User: The target is a Fru family PTS system IIA component from Spirochaetaceae.

Target sequence: MLKETLTVDLVTTDLPGSDKDQIIRALLDLICTTGKVKDPALALEDVLAHETGMSTGMEHGIAIPHAKTDAVDSLVACVGISPKKIDFESLDRKPAQIFIMTLSPRDGTGPHVQFLAEISRLLKDAKMRKQLLKAKSDEELLHLLIS

Starting minibinder: SKEELKELVKELAEEHGEAAEELAEVFYKMVEGGFTRLMLRVMGLYARGMDAEKRRFFEEMLEAMEEELEEEEAEQ

Computed backbone of the complex, before any changes:
Amino acid sequence: MLKETLTVDLVTTDLPGSDKDQIIRALLDLICTTGKVKDPALALEDVLAHETGMSTGMEHGIAIPHAKTDAVDSLVACVGISPKKIDFESLDRKPAQIFIMTLSPRDGTGPHVQFLAEISRLLKDAKMRKQLLKAKSDEELLHLLIS
Amino acid sequence: SKEELKELVKELAEEHGEAAEELAEVFYKMVEGGFTRLMLRVMGLYARGMDAEKRRFFEEMLEAMEEELEEEEAEQ
């Protein structure tokens, strides 16, 4: 699922933003480069509402802002590495630097779950997380995620 | 055990029919390939956005998988 969903244009080693709101907006901007987001304002609203309900800041410097939204017709995702440590109200109360955004239509549960399962399995490995943080190019970042 | 979880996936998928069909394959792959506490936490957040029928199936599976992790940790 990761290989089928991610391209070099959907990953970045230099995600802009200094707080949660700016990070979410930067991730959405990255996804919008696909042309697959029919209504960017609706997508943003849906992600922010979900994040406000419960933070998607996990453990180990990871956050996974996501939403089911009518703004897309299929699963779209992106991955961003921030050079800054961002407060994402994480479960372990530590800042995040590894960000994954996923958007899917309300009836596309299977692909969305499969993507989240695959990325979670990959990110559990501390060695992998260190490699992602040290990636020197978007191409290297993509290769680490899909190989 | 992995075998008990796989059987549970099959059983629940049959009970929930079409609503569970696409998710059953994903859960089967998660059980086969191994799952982690991080994965289950991410899935729990995701489940909050599901319709009631899919959410019930999803949460039943997550509960069983979490119990398996707890049993494995207790044996160490």

Nothing here is measured in a lab: the structures and the effect of each mutation are computed predictions.

The binder's Met39, in helix 3, rests against the target's Ala117, Ser120 and Arg121. Characterise the binding outcome of M39R.

Reply: Greatly impaired binding is predicted, so Met39 stays. The mutant has no reliable bound position from which to read contacts. A likely difficulty is that it puts a positive charge beside the target's Arg121.

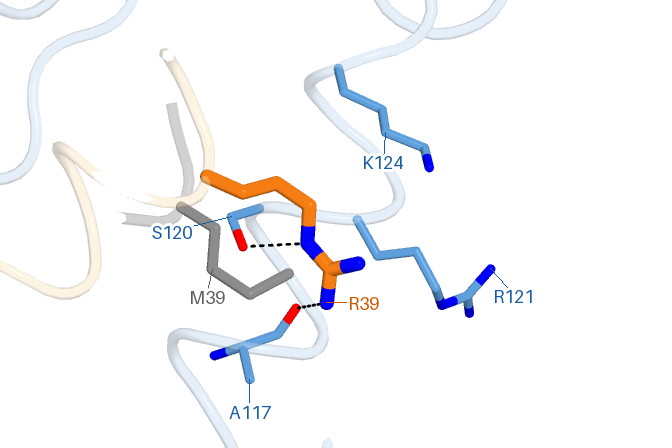
M39R near target Ala117, Ser120 and Arg121, with the old side chain gray, the new one orange and target residues blue. Here and below, any dashes link polar atoms that lie close in one sampled model; a bond that most other predictions lack is treated as absent in the text.

User: Lys54, in binder helix 4, only grazes the target's Asp107 and Thr109. Does K54Q improve complementarity at the interface?

Reply: Yes, predicted binding improves, and K54Q is kept. Gln54 forms a hydrogen bond with the target's Thr109, suggesting that a neutral amide suits this spot better than a long, charged lysine.

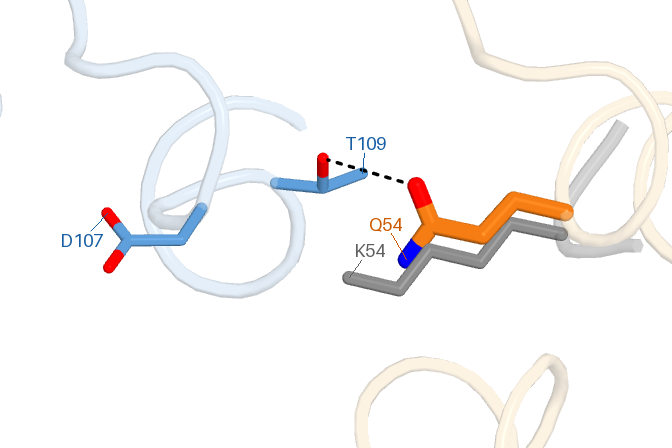
K54Q beside target Asp107 and Thr109.

User: Leu45, in binder helix 3, lies against the target's Met54, Thr56 and Met58. Does the L45N mutant bind less or more avidly than the best design so far?

Reply: More avidly in the prediction, so L45N is carried forward. Asn45 hydrogen bonds to the target's His50 and Ser55 backbone while touching Met58 and His66. The binder's Arg48 also gains hydrogen bonds to target His50, and its Arg41 reaches target Leu91, although its Tyr46 loses a hydrogen bond to target His112. The amide probably satisfies polar groups that leucine cannot.

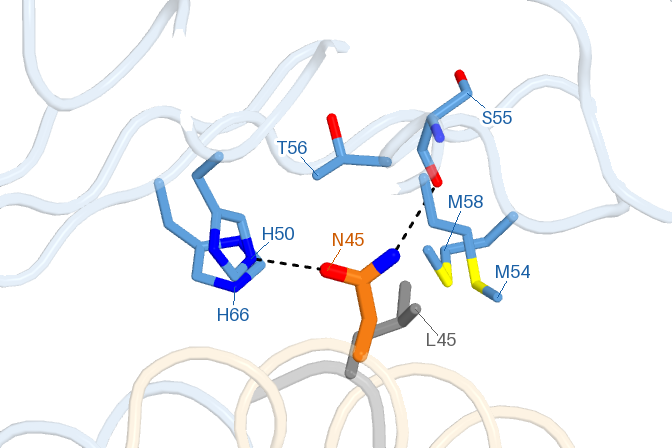
L45N among target His50, Ser55, Met58 and His66.

User: Met43, in the same binder helix, touches the target's Val113, Leu116 and Ala117. Characterise the outcome of M43L.

Reply: Improved binding is predicted, and M43L is kept. Leu43 touches only the target's Leu116, so the contacts do not explain the gain. Perhaps the less flexible leucine is easier to hold in place.

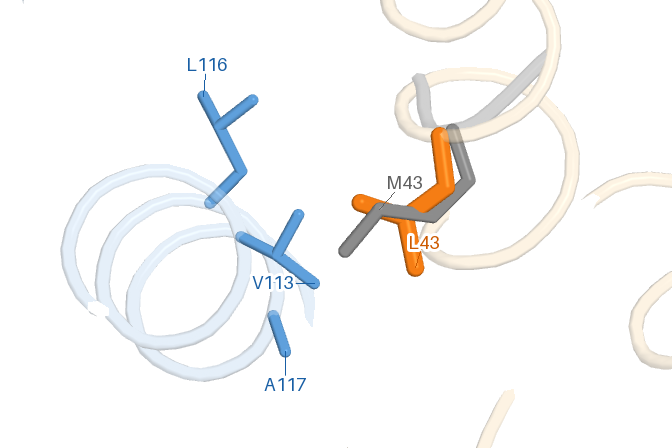
M43L with target Val113, Leu116 and Ala117.

User: The next mutant combines M39K, N45S, Y46D and R48F in helix 3. Binder Met39 touches target Ala117, Ser120 and Arg121, while binder Asn45 and Arg48 both hydrogen bond to target His50. Binder Tyr46 lies among the target's His66, Lys68, Thr109, His112, Val113 and Leu116. Does the set improve complementarity?

Reply: No, predicted binding worsens sharply, and none is kept. No dependable bound arrangement emerges. Losing the tyrosine ring, disturbing the bonds to target His50 and placing lysine near target Arg121 could all contribute, but their effects cannot be separated.

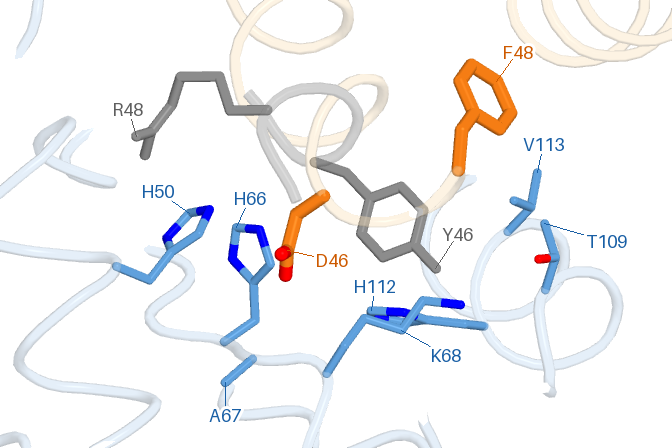
Y46D and R48F near target His50, His66, Lys68 and His112.

User: Leu38, in binder helix 3, contacts the target's Met58, Ser120 and Leu123. Does L38F bind less or more avidly than the best design so far?

Reply: About equally avidly, as modelled, so Leu38 stays. Phe38 keeps the target's Met58 and Ser120, adds Glu59, His60 and Ile62, and loses Leu123. The site apparently has room for either hydrophobic side chain, and wider contact alone brings no clear benefit.

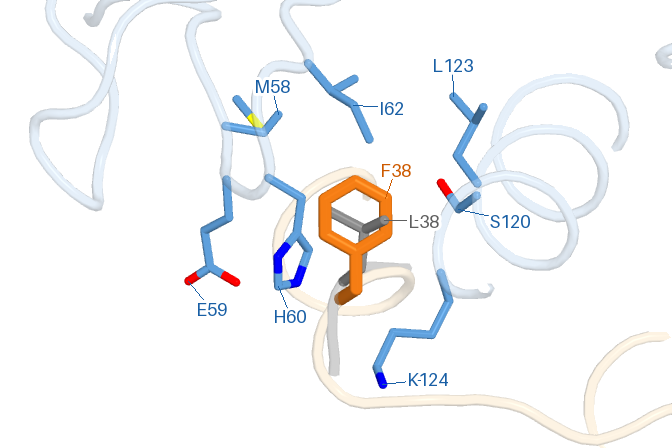
L38F among target Met58, Glu59, His60, Ile62 and Ser120.

User: Now take V26I, L38F, M39Q and R48P together. Val26, in binder helix 2, touches target Val113. Binder Leu38 and Met39 both meet target Ser120 and its neighbours, and binder Arg48 hydrogen bonds to target His50 and the Met54 backbone. Characterise the outcome.

Reply: Improved binding is predicted, and all four are carried forward. Ile26 spans the target's Gly110, Val113 and Gln114, while Phe38 makes its broader contacts and also reaches target Lys124. Gln39 hydrogen bonds to the target's Ala117 backbone and stays against Ser120 and Arg121. Pro48 gives up the arginine's hydrogen bonds but still touches target Met54. The binder's Tyr46 regains its bond to target His112. Fuller packing and the new bonds may outweigh the losses, but no single mutation can be credited.

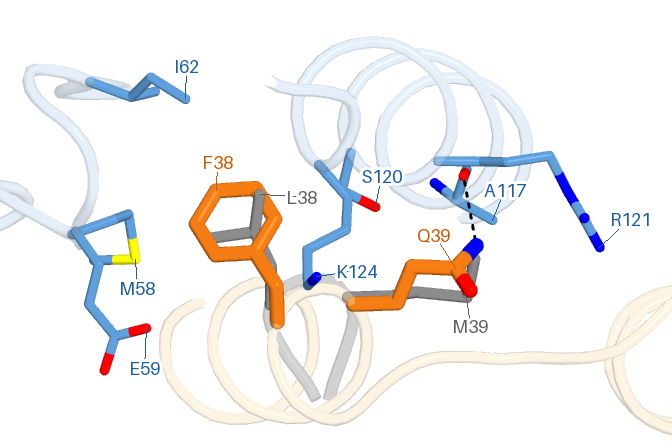
L38F and M39Q with target Met58, Ile62, Ala117, Ser120 and Arg121.

User: Arg41, in binder helix 3, forms a salt bridge with the target's Glu59 and touches its Leu91. Does R41W improve complementarity?

Reply: No, computed binding is far worse, and Arg41 stays. Trp41 keeps the contact with target Leu91 but cannot pair with the charge of Glu59. Aromatic bulk seems a poor substitute for that salt bridge.

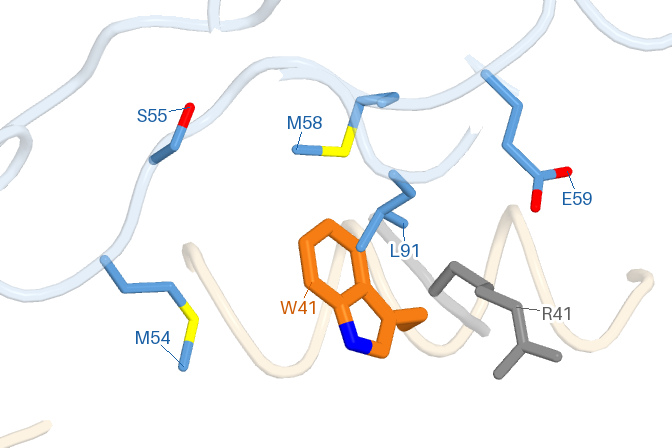
R41W near target Met58, Glu59 and Leu91.

User: The binder's Asn45 hydrogen bonds to the target's His50 and Ser55 backbone and touches Met54, Thr56 and Met58. Does N45Q bind less or more avidly than the best design so far?

Reply: Much less avidly, by prediction, so it is dropped. Gln45 keeps the bond to target Ser55 but loses His50 and Thr56, and binder Arg41 slips off target Leu91. The extra methylene probably makes the amide reach too far for this site.

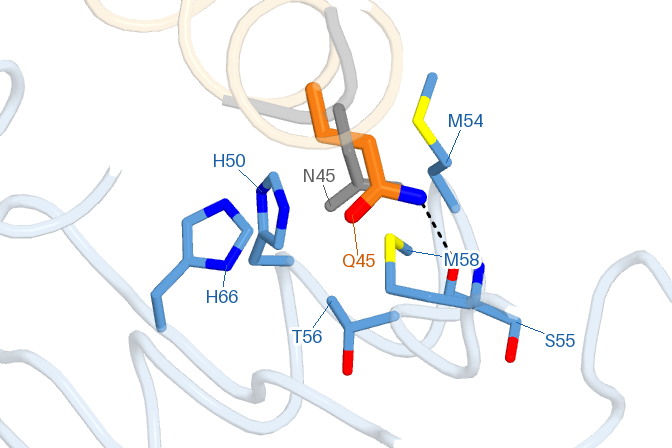
N45Q among target His50, Met54, Ser55, Thr56 and Met58.

User: Starting from that same hydrogen-bonded Asn45 on the binder, characterise the outcome of N45D.

Reply: Severely impaired binding is predicted, and Asn45 remains. Asp45 touches the target's Met54, Met58 and His66 but bonds to neither His50 nor Ser55. Aspartate matches asparagine in size, yet its side chain cannot donate a hydrogen bond. Partly burying an unpaired charge is a likely further cost, one the original leucine avoids.

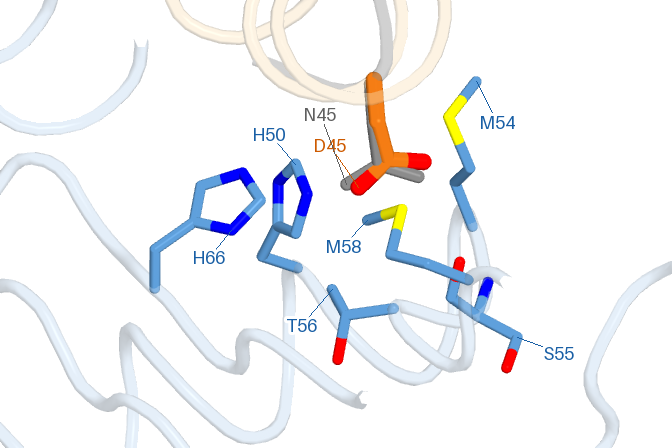
N45D among target His50, Ser55, Met58 and His66.

User: Next are S1G, G33R and G49S. The binder's Ser1 has no lasting target contact, its Gly33 in helix 2 brushes target Arg121, and its Gly49 in helix 3 just reaches target Lys68. Do they improve complementarity?

Reply: Yes, modelled binding improves, and all three are kept. Gly1 stays clear of the target. Ser49 settles against target Lys68 as binder Tyr46 leaves it, and binder Phe38 gains target Leu123. Arg33 lies against target Arg121 despite their like charges. Added packing may outweigh that repulsion, though the individual contributions are unknown.

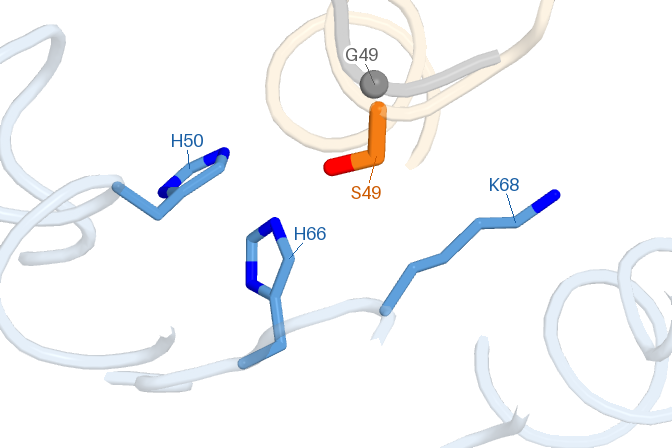
G49S with target His50, His66 and Lys68.

User: Consider T36Q, F38L, Q39S and M50D. The binder's loop residues Thr36 and Met50 touch target Lys124 and Thr109, respectively. Its Phe38 spans the target's Met58 loop and Ser120 helix, and its Gln39 bonds to the target's Ala117 backbone. Is this mutant less or more avid than the best design so far?

Reply: Far less avid in the prediction, so the set is discarded. The binder shifts on the target. Gln36 still touches target Lys124, Leu38 keeps only target Ser120 and Leu123, Ser39 bonds to target Ser120, and Asp50 makes no stable contact. Binder Ile26 and Tyr46 lose contacts too. Leucine and phenylalanine perform alike at position 38 in the earlier comparison, so the other mutations or the combination may be responsible.

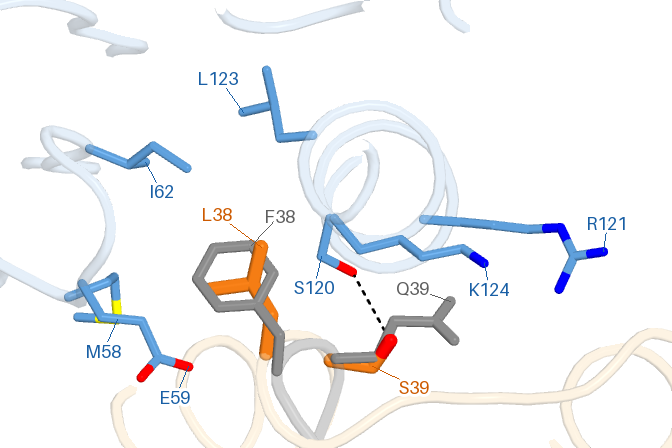
F38L and Q39S near target Met58, Ser120, Arg121 and Leu123.

User: The binder's Arg41 still pairs with target Glu59 and leans on target Leu91. Characterise the outcome of R41S.

Reply: Strongly impaired binding is expected, and Arg41 is retained. Ser41 scarcely reaches the target's Met58 and Leu91, and binder Arg33 loses target Arg121. Both a large and a small uncharged replacement fare badly, which points to the salt bridge as the important feature.

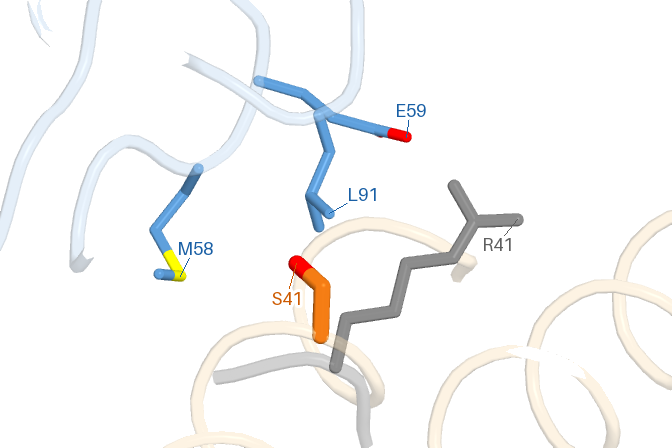
R41S with target Met58, Glu59 and Leu91.

User: Lys10, in binder helix 1, has no persistent target contact. Does K10E improve complementarity?

Reply: No, predicted binding is essentially unchanged, and Lys10 stays. Glu10 does not engage the target either, so the charge reversal is probably too remote to matter.

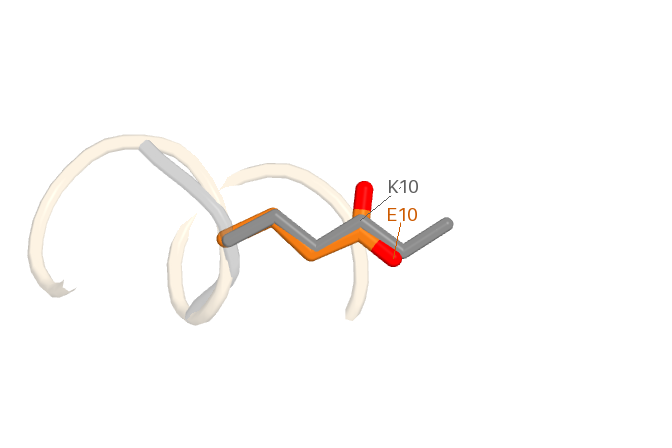
K10E, with no target residue near enough to be drawn.

User: F58S, E63N and E68D all fall in binder helix 4. Phe58 touches target Val113, while neither glutamate has a regular partner on the target. Does this mutant bind less or more avidly than the best design so far?

Reply: Much less avidly, as computed, and none is kept. Ser58 and Asn63 make no lasting target contact. Asp68 forms a salt bridge with target Arg121, but binder Arg33 and Gly34 lose their hold on that residue, and binder Met30 leaves target Ala117. New hydrogen bonds from binder Asn45 to target His50 and His66 apparently cannot offset the losses.

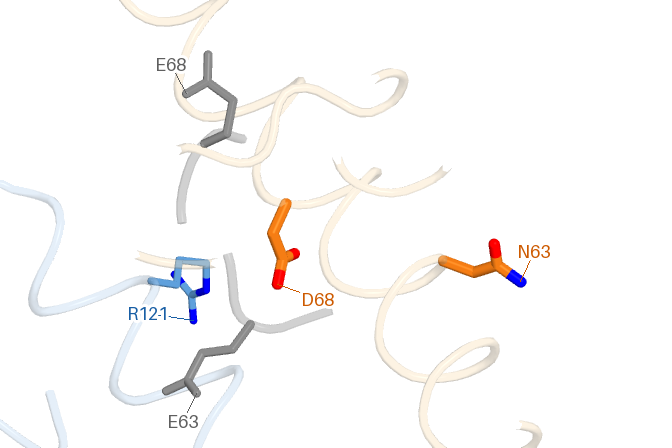
E68D and E63N with target Arg121, the old binder laid onto the new pose.

User: Characterise the outcome of F58S alone, which replaces the binder's ring against target Val113.

Reply: Greatly impaired binding is predicted, so Phe58 stays. Ser58 loses touch with the target and the binder shifts. Its Phe57 moves onto target Val113, while its Glu22 loses target Gly110 and its Leu23 loses target Val113. The Phe58 ring probably helps seat the helices, and its removal could be enough to account for the preceding result.

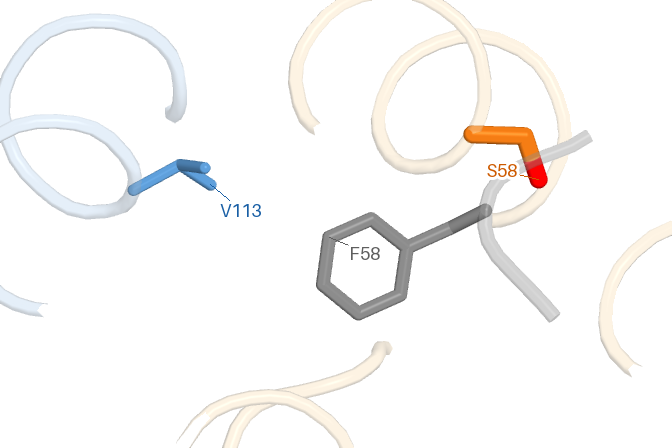
F58S beside target Val113.

User: Which design is best overall, and what does this target want from a binder?

Reply: The best carries S1G, V26I, G33R, L38F, M39Q, M43L, L45N, R48P, G49S and K54Q. It is predicted to bind far better than the start, with a confidently modelled interface.

Final sequence: GKEELKELVKELAEEHGEAAEELAEIFYKMVERGFTRFQLRVLGNYAPSMDAEQRRFFEEMLEAMEEELEEEEAEQ

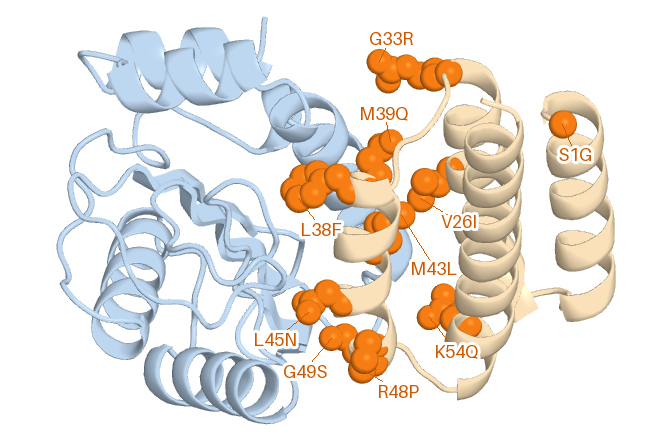
The final complex, with the target pale blue, the binder pale orange and side chains that differ from the start as orange spheres.

The predictions favor hydrophobic cover for the target helix bearing Val113, Leu116 and Ala117, supplied by the binder's Leu23, Ile26, Met30, Val42, Leu43, Tyr46 and Phe58. Of these, Leu43 and Phe58 have support from single mutations. Binder position 38 accepts leucine or phenylalanine.

Around that patch, they favor well-matched polar side chains on the binder: arginine at 41 for target Glu59, asparagine at 45 for the target's Ser55 backbone, and glutamine at 54 for target Thr109. Position 39 accommodates uncharged methionine or glutamine. They disfavor a positive charge at 39, losing the salt bridge at 41, lengthening the amide or adding a negative charge at 45, and trading the ring at 58 for a small polar side chain.